# Substitutions in a minibinder against a PadR family regulator

A tyrosine on one of the target's helices stood out in the starting model, with successive turns of the binder's first helix resting against it. The target was a PadR family transcriptional regulator from Lactobacillales, and the binder was a 63-residue minibinder. All structures and binding effects described here were computed, and none was measured.

Target sequence: MIQLLILGILQEIGESSPYIVLSTIKKRNYKYLVHVTTGSLYYNFKQLEKNKYLKLTRIETSLSYPNQSFYQVTDQGKQHFAELMDKYSNSHEEIKFSFYLPTLFIDKFMQSDFEESLKNQIIFSEAKIKEINDSLLRNIDTIPFSSKVMMQNAREHYKINIEMFTDLLSKKVKNREV

Starting binder: NEDELDADGLFTRRQVRAMFAYEAFLRRNPEGVDPNDPEFQALGAAIAEAFGPDEFDPFEDLQ

This is the structural model for those sequences.
């Protein structure tokens, strides 16, 4: 996933460094749409260069900071991007969150701390919904159509999770169609 | 001032320093990273301190 993101952004903005790519990810609010960490971004730049999907074009020196490297996507990198686009466009994802596992056993093994965990899951989900709403409002005139659709989808997932956590806390299920 | 933001207002000096130090380490270790390397662990701690505890996971599996 992260290699697709790196190759895609570098093709859009041209010659760039991992720092500039991370800045671009932050400016575009991609944190609400895809999972990216600083460690994994920098590591994957190195892996892409090692596999010749990126080429080093220059090194920027500084008295204040360690050097930073600039890269361009190679022709092999463009082909790899196309392969990853096809792979992930045709992948099927199952809805199997890690918090499902303890929930399977709660009817027989209810622990007092589990209610607090459910409340914390709701707080987290509510915070994410607020962050998405705030981002949509701030960027209403500039957000691309596909990003807006994805952010709306992510928001609805958090709302559905809150309904499940609330039902578990109340020990009753809302009247929903099966 | 390590809490001073960069020109775009996106990252602190501490964050930029941690990112660039990690890049330099990866440059010096082209064949791979030993997870037990003390320098690697110190760099991970610096990234975690500057960005948050989950921000240093270089071996995170892609789906």
């Amino acid at each position: 996933m992260i290699q697709l993101l790196i190759l895609g952004i570098l093709q859009e903005i041209g010659e760039s460094s991992p720092y500039i790519v991370l800045s671009t990810i932050k400016k575009r609010n991609y944190k609400y749409l895809v999972h990216v960490t600083t460690g994994s971004l920098y590591y994957n730049f190195k892996q892409l260069e090692k596999n010749k999907y990126l080429k080093l074009t220059r090194i920027e020196t500084s008295l204040s900071y360690p050097n930073q490297s600039f890269y361009q996507v190679t022709d092999q990198g463009k082909q790899h991007f196309a392969e990853l686009m096809d792979k992930y466009s045709n992948s099927h994802e199952e809805i199997k969150f890690s918090f499902y596992l303890p929930t399977l056993f709660i009817d027989k093994f209810m622990q007092s701390d589990f209610e607090e965990s459910l409340k914390n899951q709701i707080i987290f989900s509510e915070a994410k919904i607020k962050e998405i709403n705030d981002s949509l409002l701030r960027n209403i005139d500039t957000i691309p159509f596909s990003s807006k659709v994805m952010m709306q989808n992510a928001r609805e997932h958090y709302k559905i999770n809150i309904e499940m956590f609330t039902d578990l806390l109340s020990k009753k299920v809302k009247n929903r169609e099966v | 001032n390590e809490d001073e933001l960069d020109a775009d207002g996106l990252f602190t000096r501490r964050q930029v320093r941690a990112m660039f130090a990690y890049e330099a380490f990866l440059r010096r270790n082209p064949e791979g990273v030993d997870p037990n390397d003390p320098e690697f662990q110190a760099l991970g701690a610096a990234i975690a301190e500057a960005f948050g505890p989950d921000e240093f996971d270089p071996f995170e599996d892609l789906q």

That tyrosine was target Y42, met by binder M19, Y22, E23 and L26. The binder's N-terminal loop lay along the target helix bearing Y19 and K27, while its C-terminal loop ran past target H35 to Y43. Each mutant was made from the running best, initially this design, and all substitutions were in the binder.

## E55R and L62Y

QC pass | mut E55R + L62Y | predicted affinity flag: DOWN.

In the C-terminal loop, E55 had rested on target T37, hydrogen-bonded to T38 and paired its backbone with those of T38 and G39. Arginine only grazed T37 and T38, and binder I47 also lost contact with T38. Y62 reached target Y43, where leucine had found no steady partner, but this apparently did not compensate. The starting design was kept.

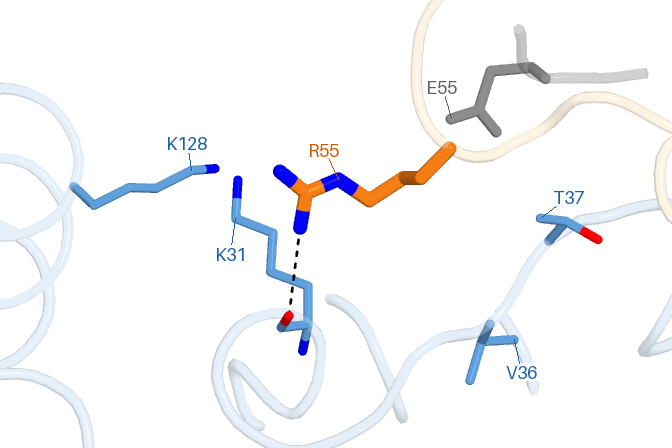
E55R near target V36 and T37, with the old binder laid onto the new pose, the old side chain gray, the new one orange and target residues blue. These views use one predicted model apiece and draw its polar contacts as dashes; the text counts only contacts that most of the models share.

## E60L and L62Q

E60L with L62Q yielded a binder predicted to grip the target more firmly than the running best.

E60 had offered a hydrogen bond to target H35, whereas leucine settled among target I2, H35, V36 and S40. The backbone of binder D57 gained a hydrogen bond to target T37, although E55 lost one to T38. Position 62 had no lasting contact before or after. Covering a partly nonpolar patch with leucine seemed the likelier cause, but it was not tested alone. Both substitutions were carried forward.

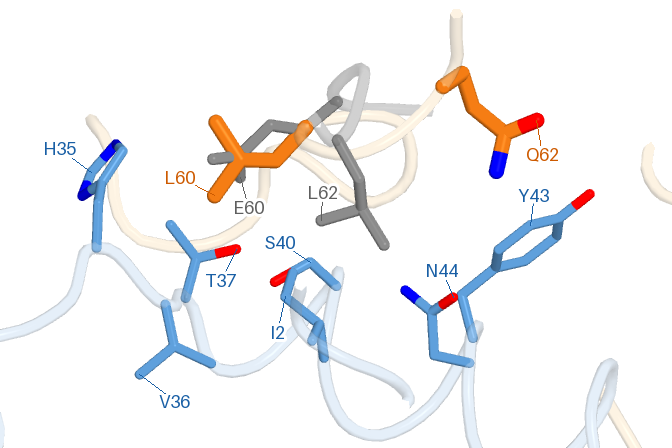
E60L and L62Q with target I2, H35, V36, S40 and Y43.

## E23L

The E23L mutant's affinity was estimated to be far lower than that of the running best.

From helix 1, E23 had lain against target Y42, Q68 and S69, hydrogen-bonding to both the side chain and backbone of S69. The mutant could not be placed reliably on the target. Leucine's side chain cannot form those bonds, suggesting that this stretch of target strand needed a polar partner.

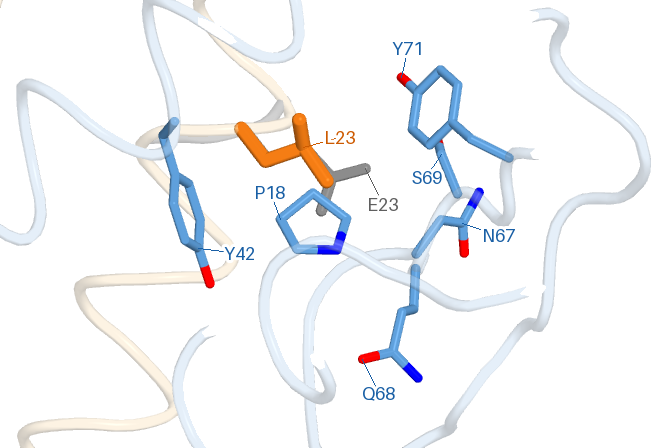
E23L beside target Y42, Q68 and S69.

## Q62D

QC pass | mut Q62D | predicted affinity flag: FLAT.

Glutamine had made no steady contact, and aspartate merely brushed target Y43, while binder L26 slipped off that tyrosine. This position near the chain's end appeared to tolerate a negative charge without profiting from it. Q62 stayed.

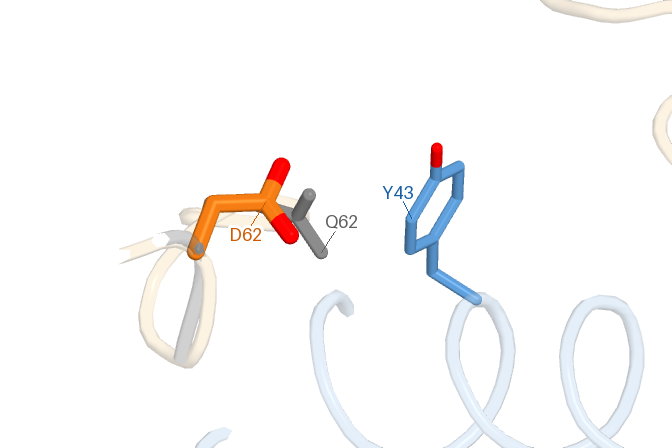
Q62D near target Y43.

## F11K and R27F

F11K with R27F gave a binder expected to hold the target far less firmly than the running best.

F11, in the N-terminal loop, had covered target Y19, L22, S23 and K26, and R27 in helix 1 had hydrogen-bonded to target S69. No dependable pose emerged. Lysine replaced a well-packed ring with a positive charge near target K26, and phenylalanine removed a hydrogen-bond donor, so either could have been responsible.

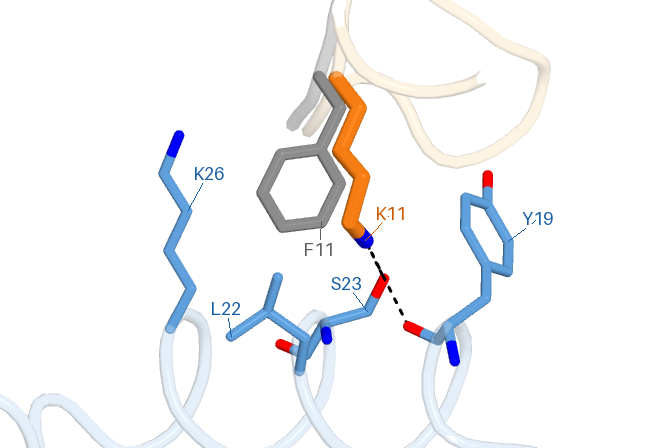
F11K with target Y19, L22, S23 and K26.

## R27E and E55L

The affinity of the R27E and E55L mutant was estimated to be far below that of the running best.

Its placement was too uncertain for new contacts to be read. R27E reversed a charge beside the target strand, while E55L put a hydrophobic residue where the binder's backbone paired with target T38 and G39. Disturbing two separate parts of the interface may have compounded the damage.

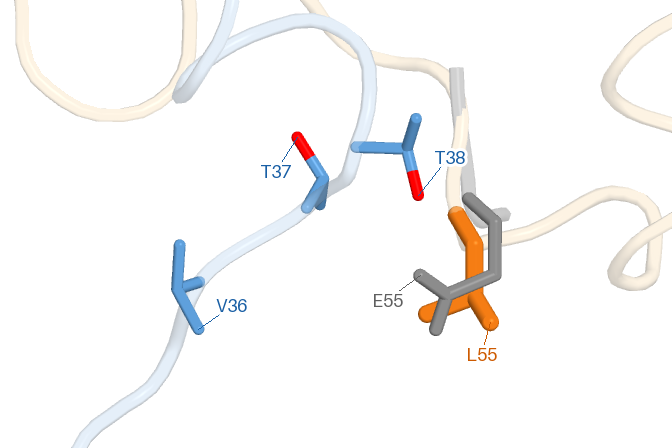
E55L beside target V36, T37 and T38.

## E23W

QC pass | mut E23W | predicted affinity flag: DOWN.

Tryptophan reached further than glutamate, adding target P18, F45, K46 and Y71 and keeping a hydrogen bond to S69. However, it gave up the bond to the S69 backbone and the contact with Q68. Among other shifts, binder D8 traded its salt bridge with target K27 for a hydrogen bond to Y19. Broader packing seemed a poor replacement for glutamate's polar fit.

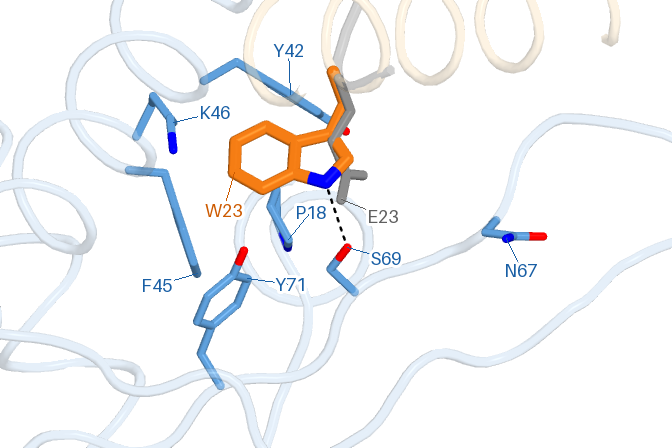
E23W among target P18, Y42, F45, K46, S69 and Y71.

## M19A

M19A yielded a binder predicted to grip the target more firmly than the running best.

Methionine in helix 1 had touched target Y19, T38 and Y42, and alanine kept only Y42. The N-terminal loop also changed partners: D6 moved from target Y19 to Y65, and D8 left target K27 to hydrogen-bond with Y19. A small, helix-favoring residue may have relieved crowding and let its neighbors seat better. M19A was carried forward.

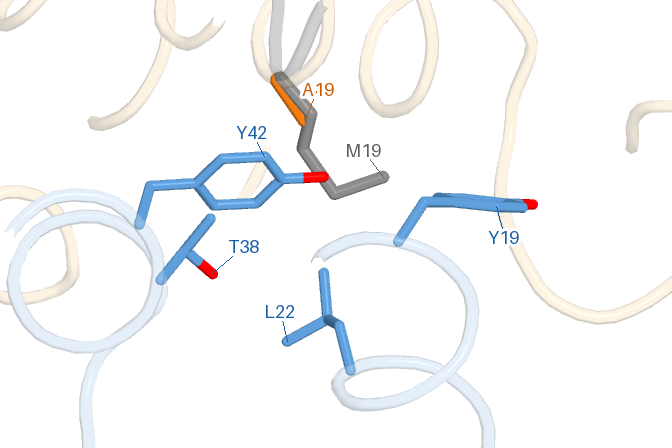
M19A with target Y19, L22, T38 and Y42.

## E55N and D61F

The E55N and D61F mutant's affinity was estimated to be much lower than that of the running best.

In the running best, E55 again had its full set of bonds to target T38, and D61 hydrogen-bonded to the backbone of target M1 and I2. Asparagine kept much of the first network but lost the backbone pairing with T38. F61 abandoned the target's N-terminus for Y43. Binder F56 and D57 also lost backbone bonds, to target G39 and T37 respectively, suggesting that the pair loosened the whole loop.

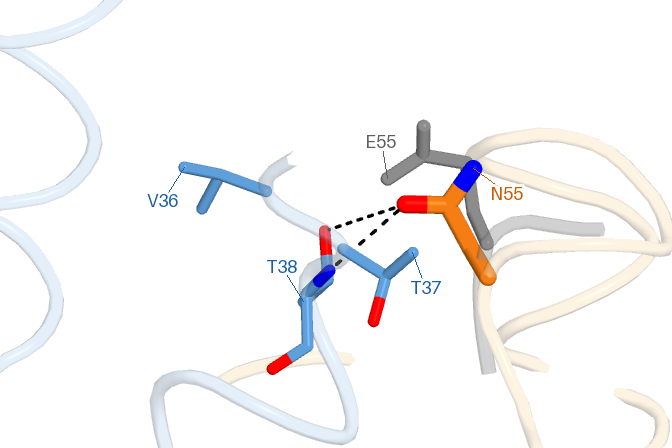
E55N beside target V36, T37 and T38.

## L10F and F51Q

QC pass | mut L10F + F51Q | predicted affinity flag: sharply DOWN.

F10 lay on target K26 and K27 but lacked leucine's contact with S23 and its backbone bond to K26. In helix 2, Q51 gained a hydrogen bond to target T38 and lost phenylalanine's contact with L22. Binder E55 meanwhile lost bonds to T38, so glutamine may have competed for that threonine. The two effects could not be separated.

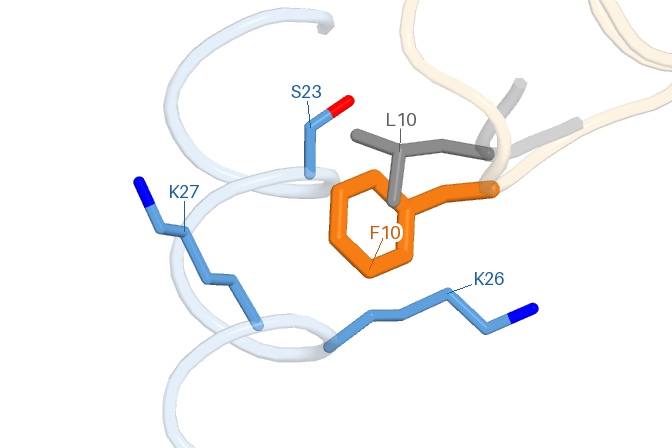
L10F with target S23, K26 and K27.

## V16W

V16W produced a binder modelled as gripping the target less firmly than the running best.

Tryptophan in helix 1 met the same target tyrosines as valine, Y19 and Y65. Binder D6 swung from Y65 back to Y19, and D8 lost its bond to Y19. The extra bulk found no new partner and probably disturbed the neighboring loop.

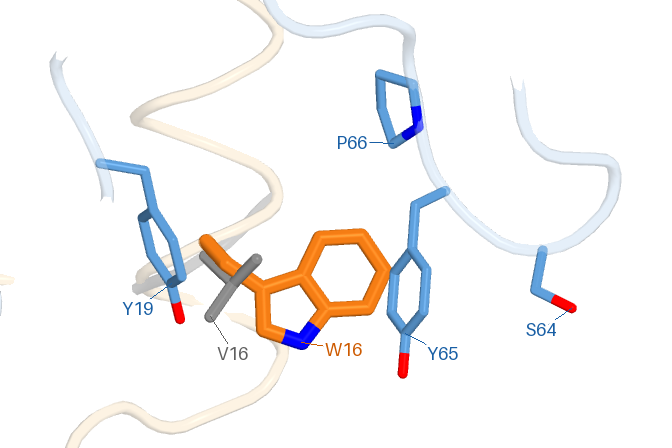
V16W with target Y19, S64, Y65 and P66.

## Y22F and P30W

The Y22F and P30W mutant's affinity was estimated to be higher than that of the running best.

F22 sat on target G39 and Y42 just as tyrosine had. In the loop after helix 1, proline had only skimmed target K46 and K50. Tryptophan packed against both and against E49, and its backbone hydrogen-bonded to the lysines. Binder R27 exchanged a bond to the target N67 backbone for a salt bridge with E49 and a hydrogen bond to Y71.

An indole suits the long aliphatic stems of lysines, making W30 a plausible contributor, though neither substitution was isolated. Both were carried forward.

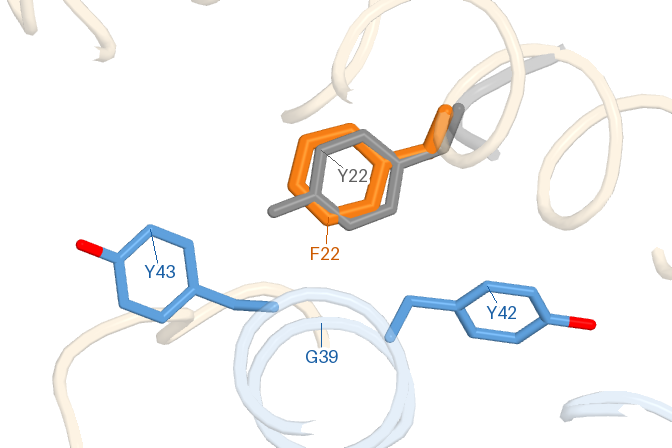
Y22F with target G39, Y42 and Y43.

## A19I

QC pass | mut A19I | predicted affinity flag: DOWN.

Isoleucine kept target Y42 and regained target Y19, but binder D6 stopped packing against Y65 and W30 lost its backbone bond to K46. Methionine and isoleucine had now both touched more of the target than alanine and fared worse, consistent with limited room at this position.

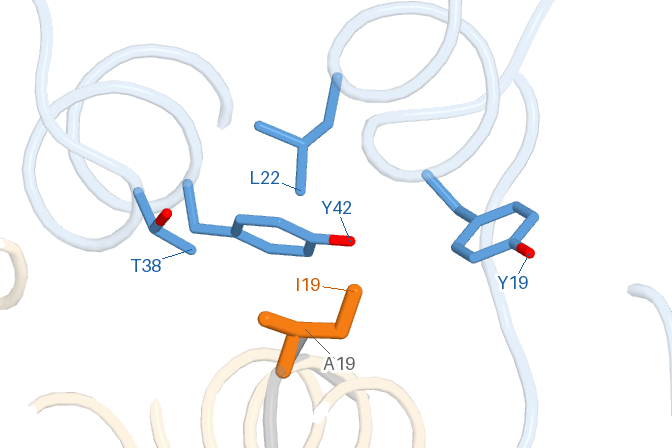
A19I with target Y19, L22, T38 and Y42.

## E23Y and E55R

E23Y with E55R yielded a binder predicted to grip the target far less firmly than the running best.

No trustworthy complex was obtained. The glutamates had bonded to target S69 and T38 respectively, and their bulkier replacements probably disrupted both attachments, in line with earlier mutants at these positions.

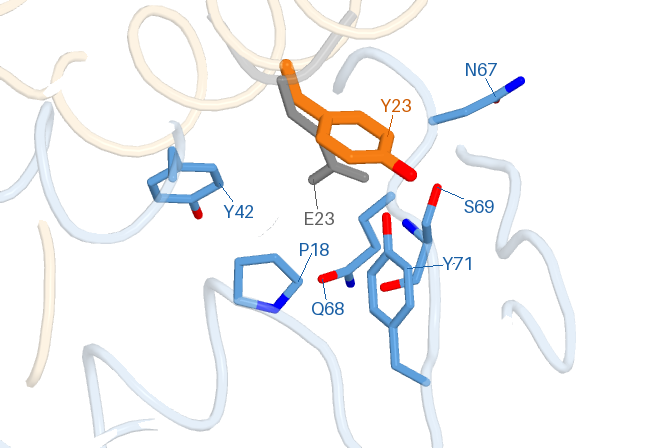
E23Y near target Y42, Q68 and S69, with the mutant laid onto the earlier design's pose.

## F22Y and E55Q

The affinity of the F22Y and E55Q mutant was estimated to be lower than that of the running best.

Restoring the hydroxyl at binder position 22 left its contacts with target G39 and Y42 unchanged. Q55 preserved the backbone pairing but lost the hydrogen bond to the target T38 side chain. That bond, the missing charge or the hydroxyl could have mattered, and the contacts did not settle which.

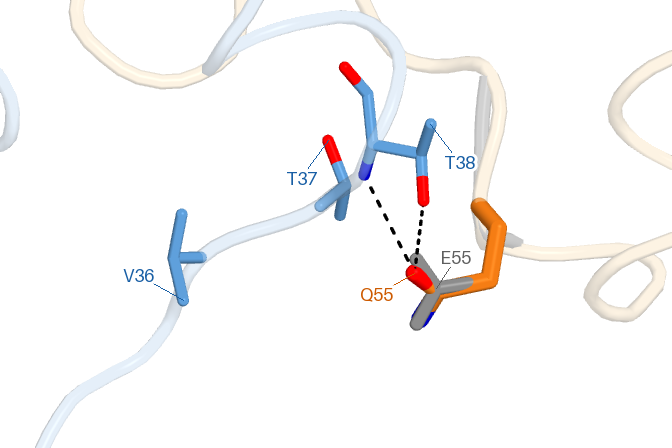
E55Q beside target V36, T37 and T38.

## W30Y and E55Y

QC pass | mut W30Y + E55Y | predicted affinity flag: sharply DOWN.

The smaller ring at position 30 packed only against target K50, and only the backbone bond to K46 survived. Y55 retained its backbone pairing with target T38 and G39 but none of glutamate's other contacts. Binder I47 left T38, and F56 lost its bond to G39. Thinner contact at both sites probably added up.

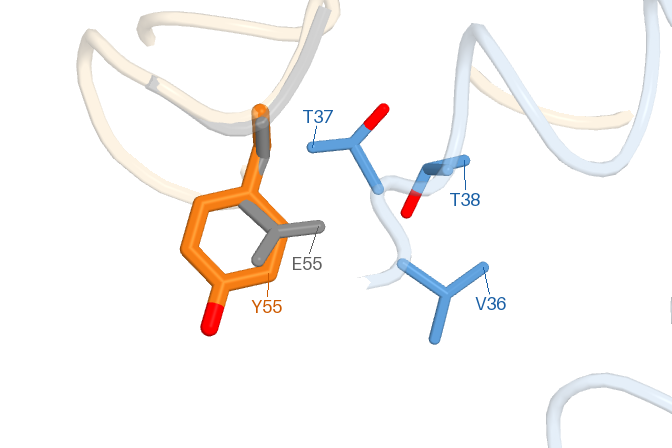
E55Y beside target V36, T37 and T38.

## E23Q and P58Y

E23Q with P58Y gave a binder expected to hold the target much less firmly than the running best.

Glutamine still bonded to the target S69 backbone but no longer to its hydroxyl, and it touched P18 instead of Q68. Y58 met target G39 and Y43 as proline had, yet binder F56 lost its bond to G39 and L60 left S40. Removing the carboxylate, the loop-stiffening proline or both may have explained the drop.

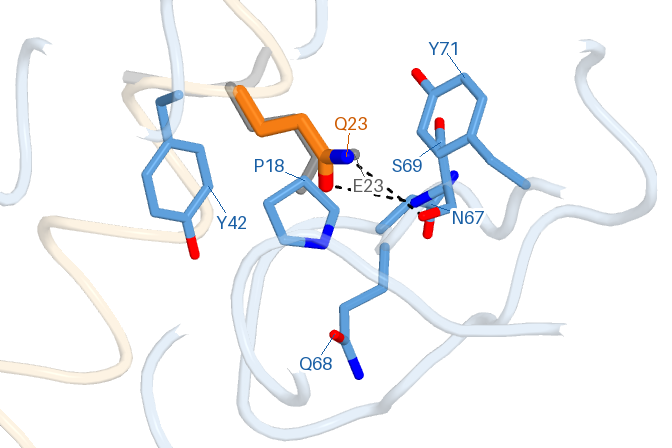
E23Q with target P18, Y42, Q68 and S69.

## E23A and L60K

The E23A and L60K mutant's affinity was estimated to be far lower than that of the running best.

The binder found no well-defined position on the target. Alanine had no side-chain group to bond with target S69, and lysine would have brought a charge to the patch around target I2 and V36. Either was a plausible cause.

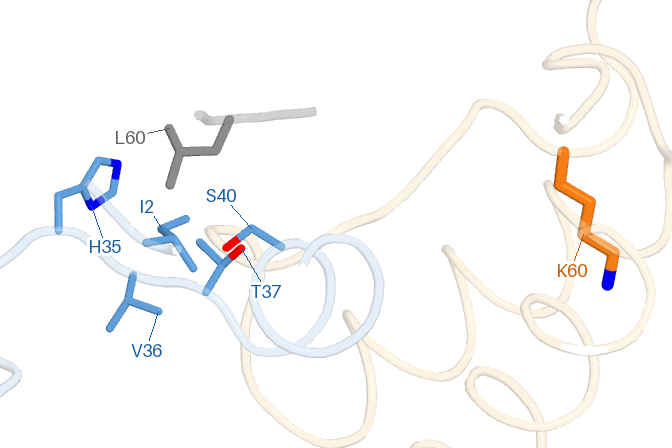
L60K near target I2, H35, V36 and S40, with the mutant laid onto the earlier design's pose.

## M19A, Y22F, P30W, E60L and L62Q together

The overall best design carried these five substitutions. It had a confidently modelled interface and was predicted to bind far better than the starting design.

Final binder: NEDELDADGLFTRRQVRAAFAFEAFLRRNWEGVDPNDPEFQALGAAIAEAFGPDEFDPFLDQQ

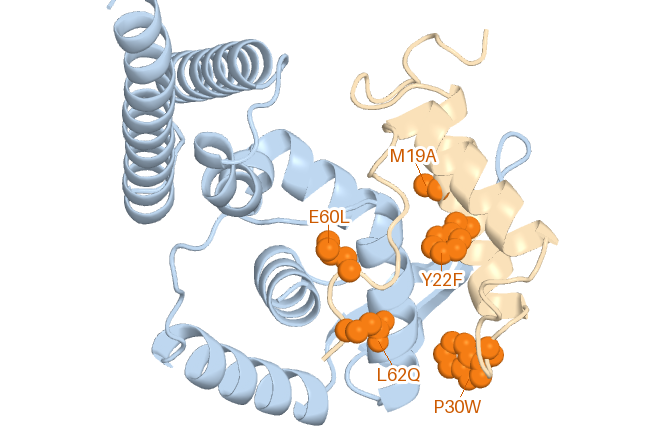
The whole final complex, with the target pale blue, the binder pale orange and side chains that differ from the start as orange spheres.

## What the predictions favored

The predictions favored glutamate at binder position 23, bonding to both the backbone and hydroxyl of target S69. Leucine and tryptophan each lowered predicted affinity there on their own. Glutamate also appeared preferable at 55, where a negative charge should suit the start of the target helix at T38, although it was only ever replaced alongside another residue.

Around these polar anchors, the favored design had small side chains at binder 16 and 19, facing target Y19, Y65 and Y42. It placed tryptophan at 30 against target K46, E49 and K50, and leucine at 60 against target I2 and V36. It also had nonpolar packing from binder L10, F11, F22, F51 and P58, with R27 beside target E49 and D61 at the target's N-terminus. Apart from positions 16 and 19, these preferences rested on paired substitutions. Position 62 seemed to matter little.

The predictions argued against bulk at binder 16 or 19, lysine in place of the hydrophobic residues at 11 or 60, and trading either glutamate's hydrogen bonds for a larger contact surface.